# Editing a nanobody against a clostridial Se/S carrier-like protein

The target, a putative Se/S carrier protein-like domain-containing protein from Clostridia (possibly one domain of it): MKENKTFLATFLSVSHAVKFEKVLKQAGYYTYSIPVPREISSSCGIAVRFTGESTDFIEGFVKTHKLQMDRLYEVKENEDTGKKSYMLISDKP

The starting nanobody, numbered sequentially rather than by an antibody scheme: QVQLQESGGGLVQPGGSLRLSCAASGLTGEIAHMSWYRQAPGKERELVATTYVISGFTQYADSVKGRFTISRDNAKNTVSLQMNSLKPEDTAVYYCNLRSLEGGVVYEYWGQGTQVTVSS

Folding the sequences together gives this model.
């Protein structure tokens, strides 16, 4: 099944990132904290990469659970090269 | 050993209703969320509805809001999808999906699907 998408969220503070990761894991999402990729400017050096069903479902989840994030990206990977690109979805949910 | 069994599919006229059920057995971890997906011929599988166990939050695809209701029976590890005001475009194989947690690790399970056909 290839219906899941990969997302990356950035944060204004580490405490927002820690809570975001914890809540998503508890809700059953594959979630990892990583250093913010070079392609992305962020106030906090920690980003959270996770898989989710769709942009709309993730944004609804984030809003309902009062999670704070700065920007949300969709992560695309080139199958041939393994290069990742980051497509901005949201500046401030 | 974990098994998801869907039931309740069938043929129905436009404007009709169906209720799908999905029962989980053999699960050793905690259920985190349960979802329904659907796949129409020639199309990619799409998420229809999700229910989150701890918070009780539910979400729906825009195409089914107001017509479909997801619900869960905590005692039986069963999720249901009540589908009202059915349209021909709802014709698809509907799949149950379950995400569980065990020891901090997320596991995913799929049912084999049940056919829903909406035709006059």
């Amino acid at each position: 099944m290839k219906e899941n998408k990969t997302f990356l969220a950035t944060f204004l503070s580490v405490s927002h990132a820690v809570k975001f990761e914890k809540v998503l894991k508890q809700a059953g999402y594959y979630t990892y904290s990583i250093p913010v990729p070079r392609e992305i400017s962020s106030s906090c050096g920690i980003a959270v990469r996770f898989t989710g069903e769709s942009t709309d479902f993730i944004e609804g989840f984030v809003k309902t659970h009062k999670l704070q994030m700065d920007r949300l990206y969709e992560v695309k990977e080139n199958e041939d090269t393994g290069k990742k690109s980051y497509m901005l979805i949201s500046d401030k949910p | 050993q974990v098994q998801l069994q869907e039931s309740g599919g069938g043929l129905v006229q436009p404007g009709g209703s169906l209720r799908l059920s999905c029962a989980a057995s053999g699960l050793t971890g905690e259920i985190a969320h349960m979802s329904w997906y659907r796949q129409a011929p020639g199309k990619e599988r799409e998420l229809v509805a999700t229910t989150y166990v701890i918070s009780g939050f539910t979400q729906y695809a825009d195409s089914v809001k107001g017509r479909f209701t997801i619900s869960r029976d905590n005692a039986k590890n069963t999720v249901s999808l009540q589908m009202n005001s059915l349209k021909p475009e709802d014709t698809a194989v509907y799949y149950c999906n379950l995400r569980s947690l065990e020891g901090g690790v997320v596991y995913e399970y799929w049912g084999q699907g049940t056919q829903v056909t909406v035709s006059s």

The site spans the target's helical K25–A27, the adjoining G28–Y30 loop, a loop bearing E53, and a helical face running from D56 to H65. The binder's CDR1 and CDR3 lie around the target's G28, while CDR2 covers the helical face. Both chains start with an F57.

All structures and binding effects here are model predictions, not experimental findings. Each trial is compared with the baseline, the best design up to that point.

## I54F/R99Y

The binder receives I54F/R99Y, and the predicted outcome is a large decline. In the baseline, CDR3's R99 hydrogen-bonds to the target's G28 backbone and rests against Y30, while CDR2's I54 only grazes Q26. The variant has no reliable placement. Losing the arginine is a plausible cause, but the edits are not separated.

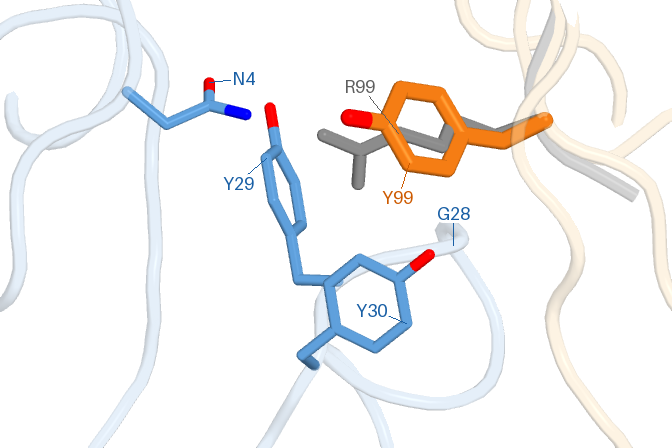
R99Y, overlaid on the baseline pose near target G28 and Y30, with the old side chain gray, the new one orange and target residues blue. Throughout, dashed lines are the polar contacts of just the one model drawn; the text goes by what most predictions agree on, which may be fewer bonds.

## R99K/L101F

With R99K/L101F, predicted binding is greatly diminished, and again no dependable pose emerges. Lysine keeps the charge but lacks arginine's flat, hydrogen-bonding guanidinium group, which may matter beside the target's G28 and Y30. The other edit enlarges the CDR3 leucine that touches the target's Q26.

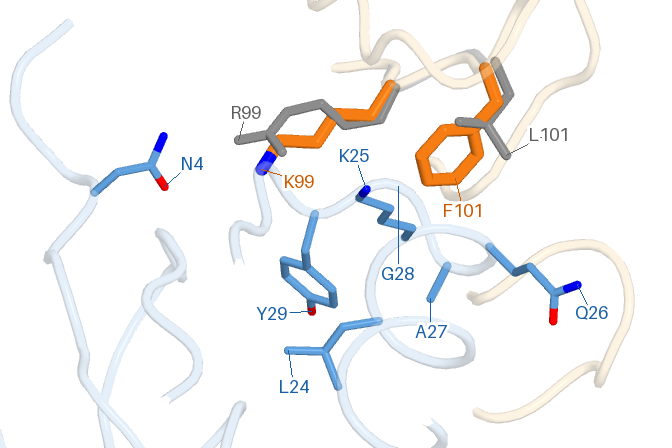
R99K/L101F, overlaid on the baseline pose along target K25–Y29.

## T50I

In a word, the prediction for T50I is better. This CDR2 position touches the target's F57 before and after the edit. Replacing a hydroxyl with hydrocarbon probably suits that aromatic ring, although the binder's H33 loses contact with the target's Y29. T50I enters the baseline.

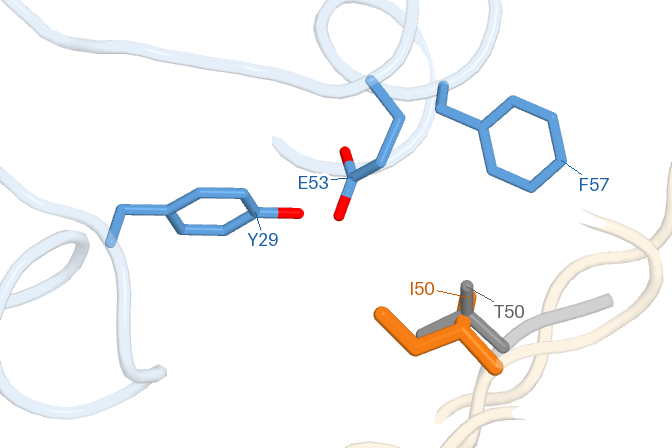
T50I with target Y29, E53 and F57.

## R99S/L101I

Next is R99S/L101I, which is predicted to hurt binding severely. The model cannot settle on a pose. Serine is probably too short to reproduce R99's contacts with the target's G28 and Y30, though the reshaped side chain beside Q26 may also contribute.

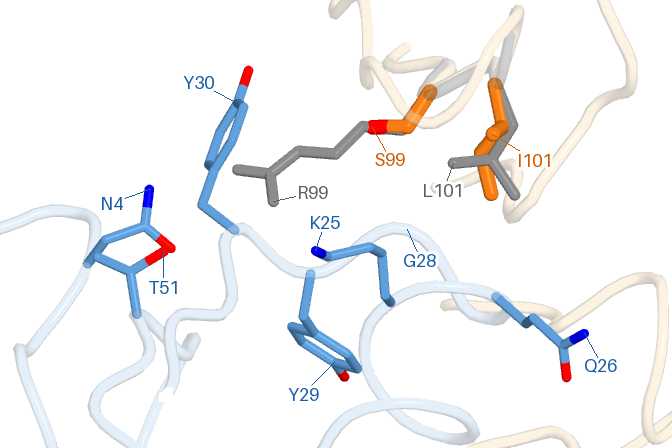
R99S/L101I, overlaid on the baseline pose near target Q26, G28 and Y30.

## H33N/R99W

The H33N/R99W variant, modelled with the target, appears to be a much weaker binder. It replaces both CDR1's H33, which hydrogen-bonds to the target's A27 backbone, and R99, which bonds to the neighboring G28. No trustworthy pose remains to show which loss matters more.

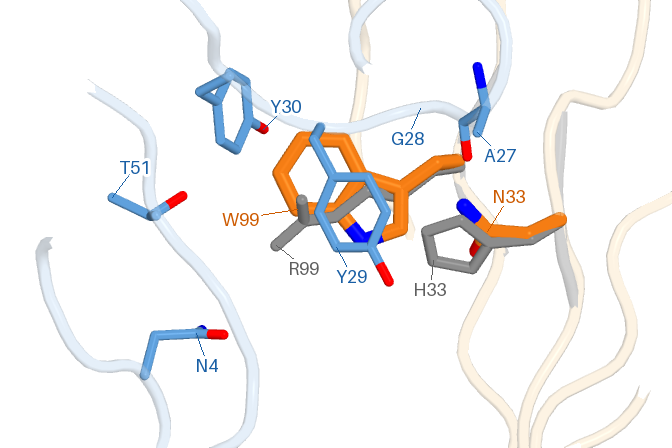
H33N/R99W, overlaid on the baseline pose near target A27–Y30.

## F57Y/V106T

For F57Y/V106T, predicted binding deteriorates relative to the baseline. The binder's new Y57 keeps the target's G60, T64 and H65, reaches F61 and hydrogen-bonds to T64. CDR3's T106 still touches the target's G28 and Y30, while the binder's Q59 loses G60. Both edits add hydroxyls, and the cost of shielding these from water may outweigh the new bond.

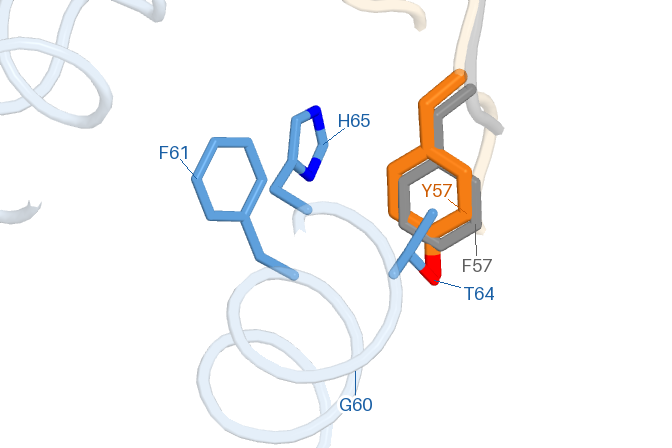
F57Y on the binder, with target G60, F61, T64 and H65.

## Y52H/L101F

The edits are Y52H/L101F, and the computed outcome is a decline. The shorter H52 in CDR2 still touches the target's Y29 and F61, but loses A27 and the hydrogen bond to Y29, a likely cost. F101 adds the target's K25 to its Q26 contact. Since a pose survives with F101 here, R99K becomes the likelier culprit in R99K/L101F.

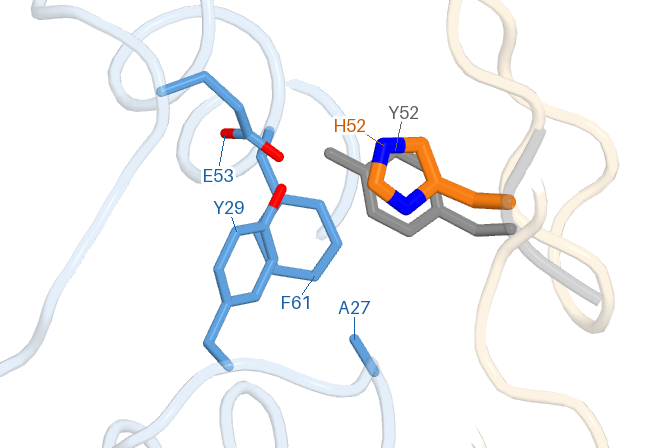
Y52H with target A27, Y29, E53 and F61.

## H33R/F57I

Here H33R/F57I is examined, and predicted binding is enhanced. R33 trades the histidine's hydrogen bond to the target's A27 for a salt bridge with E53, and the binder's framework Y37 also gains a hydrogen bond to E53. The smaller I57 keeps the target's T64 and H65 but releases G60. Nearby, the binder's Y52 reaches H65 and I54 settles against Q26.

The charge pair plausibly drives the gain, though this trial cannot separate the edits. Both are carried forward.

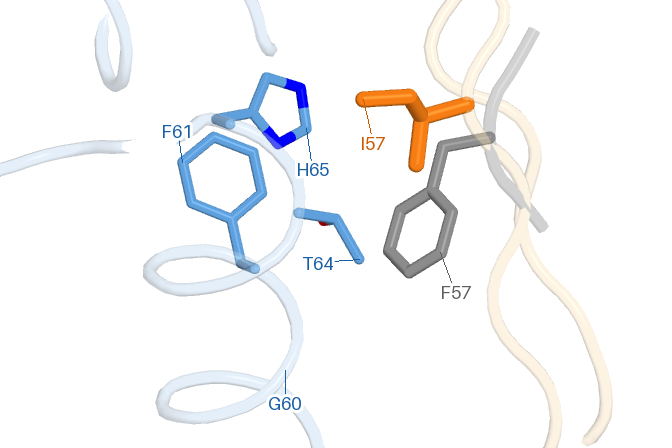
F57I on the binder, with target G60, F61, T64 and H65.

## R33I/E108L

The prediction for R33I/E108L comes down to much worse, with no credible pose. Isoleucine cannot form a salt bridge with the target's E53. CDR3's E108 only brushes the target's Y30, so the lost arginine is the more natural suspect.

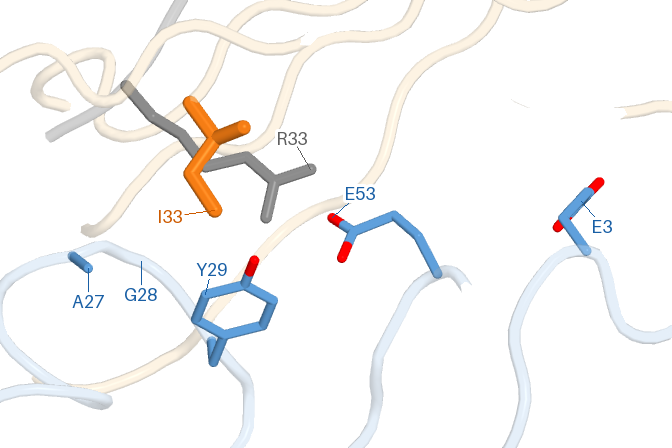
R33I with target E3, A27–Y29 and E53.

## I57T

Consider I57T, which is expected to hurt binding badly. This edit alone leaves the model without a convincing pose. Threonine is branched like isoleucine but smaller and polar, suggesting that the target's T64 and H65 need more nonpolar surface against them.

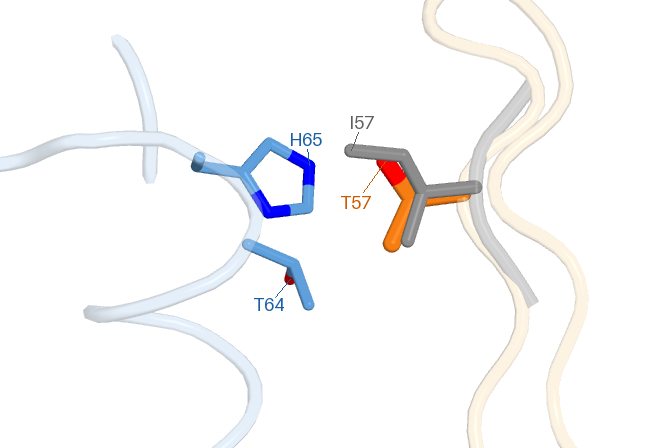
I57T, overlaid on the baseline pose beside target T64 and H65.

## R33Q/I57L

Modelled in complex, R33Q/I57L looks like a weaker binder. Q33 hydrogen-bonds to the target's A27 backbone, as the original histidine does, but the salt bridge and the binder's Y37 bond to E53 both disappear. L57 keeps the target's T64 and H65 and adds F61. A neutral hydrogen-bond donor seems an incomplete substitute for the charge.

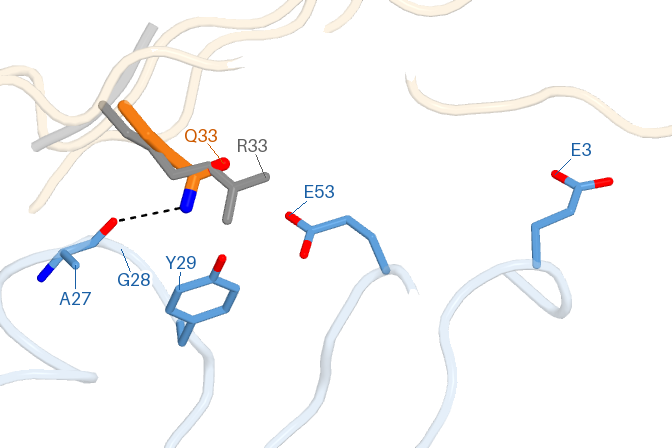
R33Q with target E3, A27–Y29 and E53.

## A32Y/Q59Y

With A32Y/Q59Y, predicted binding deteriorates sharply, and the nanobody adopts a different pose. In the baseline, A32 skims the target's Q26–G28, while Q59 hydrogen-bonds to the target's F57 backbone and touches F57 and F61. Now Y32 meets the target's S33–P35, and Y59 meets V14, S15 and V18. One or both rings may be too bulky for the original arrangement.

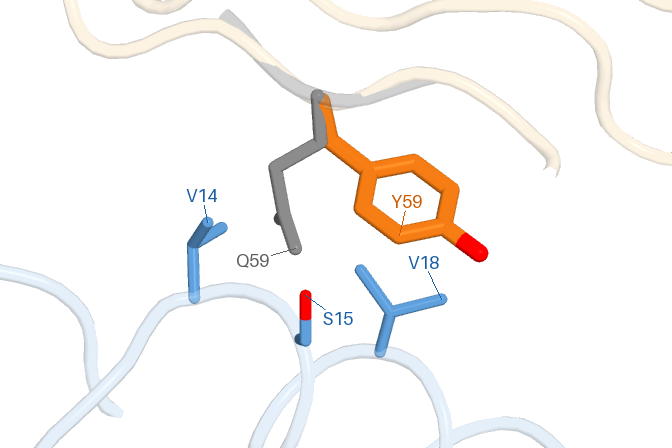
Q59Y with target V14, S15 and V18, the baseline binder overlaid on the new pose.

## R33A/E102S

The binder receives R33A/E102S, and the predicted result is a steep decline. A33 loses the salt bridge to the target's E53 and scarcely reaches A27. The disruption spreads: the binder's I50 leaves the target's F57, and R99 loses both its G28 hydrogen bond and its Y30 contact. Position 102 has no persistent target contact in either form, which points toward R33A.

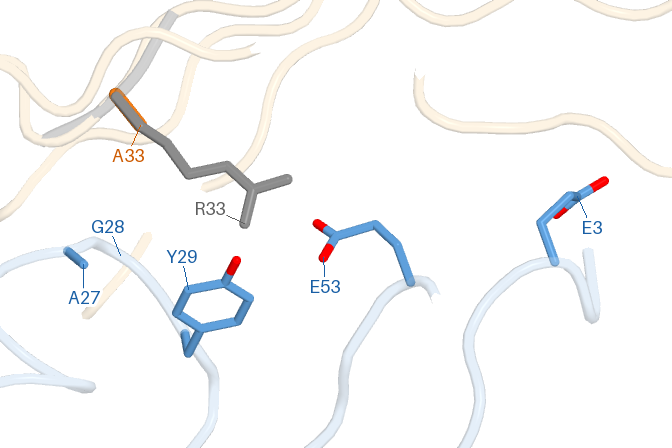
R33A with target E3, A27–Y29 and E53.

## I57L

When I57L is examined alone, predicted binding is essentially unaffected. Leucine keeps the target's T64 and H65 and adds F61, while small contacts nearby come and go. Either aliphatic shape seems to fit, which implicates R33Q in the decline with R33Q/I57L. The baseline keeps I57.

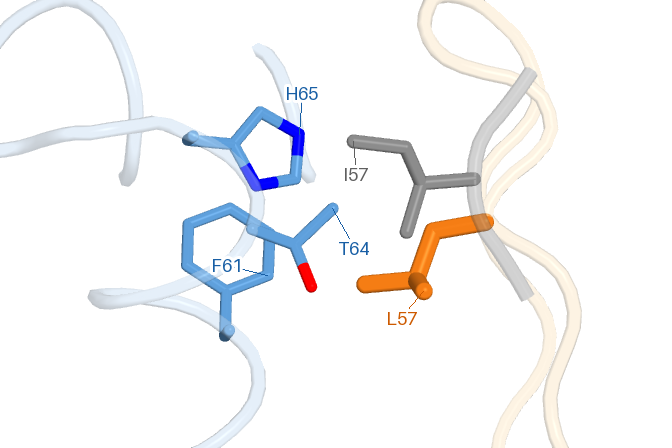
I57L with target F61, T64 and H65.

## I54K/V106I

Summed up in a word, I54K/V106I is predicted to be better. I106 keeps the target's G28 and Y30 and extends to Y29, so its extra carbon may fill space along the loop. K54 touches the target's Q26 just as isoleucine does, and the contacts reveal no particular benefit from its charge. Neither edit is isolated, and both join the baseline.

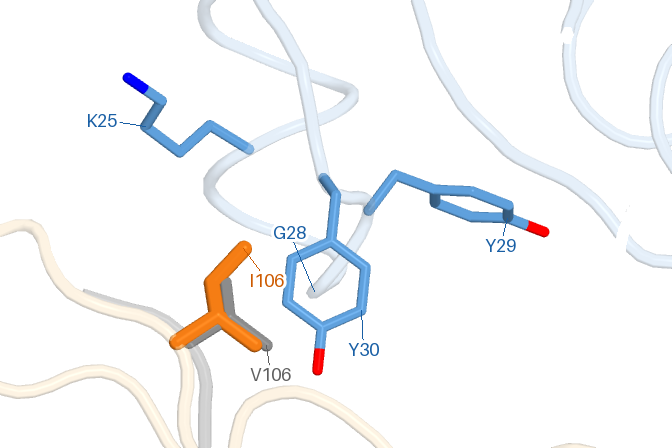
V106I with target K25 and G28–Y30.

## E108Q

Now take E108Q, which makes no appreciable difference to predicted binding. Either side chain only skims the target's Y30, so the charge seems unimportant here. The binder's E44 picks up a contact with the target's M1, without evident benefit. The baseline keeps E108.

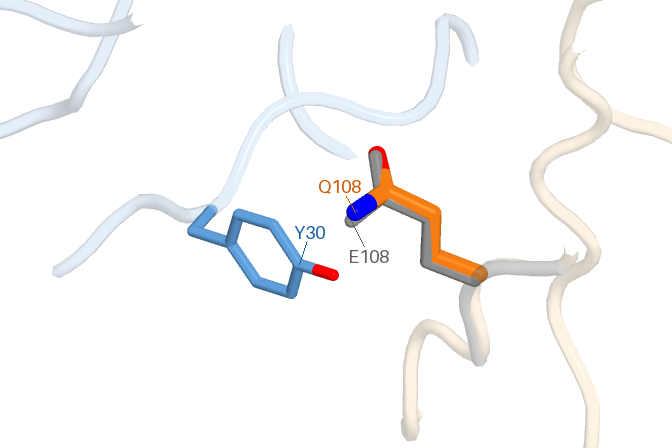
E108Q beside target Y30.

## The resulting design

The best design carries H33R/T50I/I54K/F57I/V106I: QVQLQESGGGLVQPGGSLRLSCAASGLTGEIARMSWYRQAPGKERELVAITYVKSGITQYADSVKGRFTISRDNAKNTVSLQMNSLKPEDTAVYYCNLRSLEGGVIYEYWGQGTQVTVSS

It is predicted to bind far better than the starting nanobody, with a confidently modelled interface.

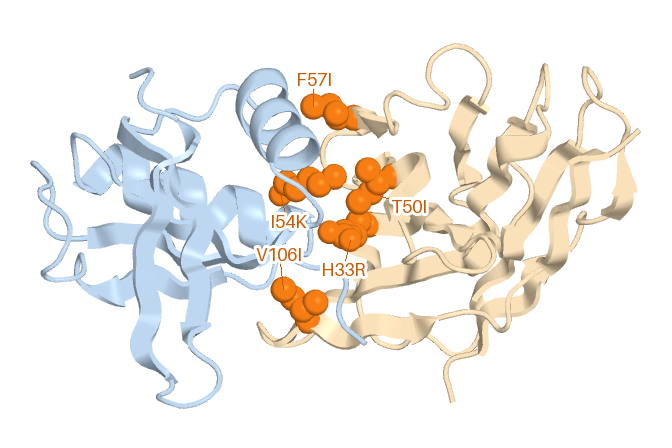
The whole final complex, with the target pale blue, the binder pale orange and side chains that differ from the start as orange spheres.

## What this target wants

The predictions favor an arginine on either side of the target's G28–Y30 loop. The binder's R33 pairs with the target's E53, supported by Y37, while R99 bonds to the G28 backbone and lies against Y30. Every variant replacing either arginine fares worse, even with lysine at 99, although all carry a second edit.

They also favor aliphatic side chains at three binder positions: isoleucine at 50 against the target's F57, isoleucine or leucine at 57 against T64 and H65, and probably isoleucine at 106 along G28–Y30. The binder's Y52 and Q59, hydrogen-bonded to the target's Y29 and F57 backbone respectively, appear worth keeping. Position 54 accommodates lysine, and 108 tolerates losing its charge.

The predictions argue against threonine at binder position 57, neutral replacements for R33, and tyrosines at 32 and 59 together. The binder's D62 remains close to the target's like-charged D56, a possible repulsion that no trial tests.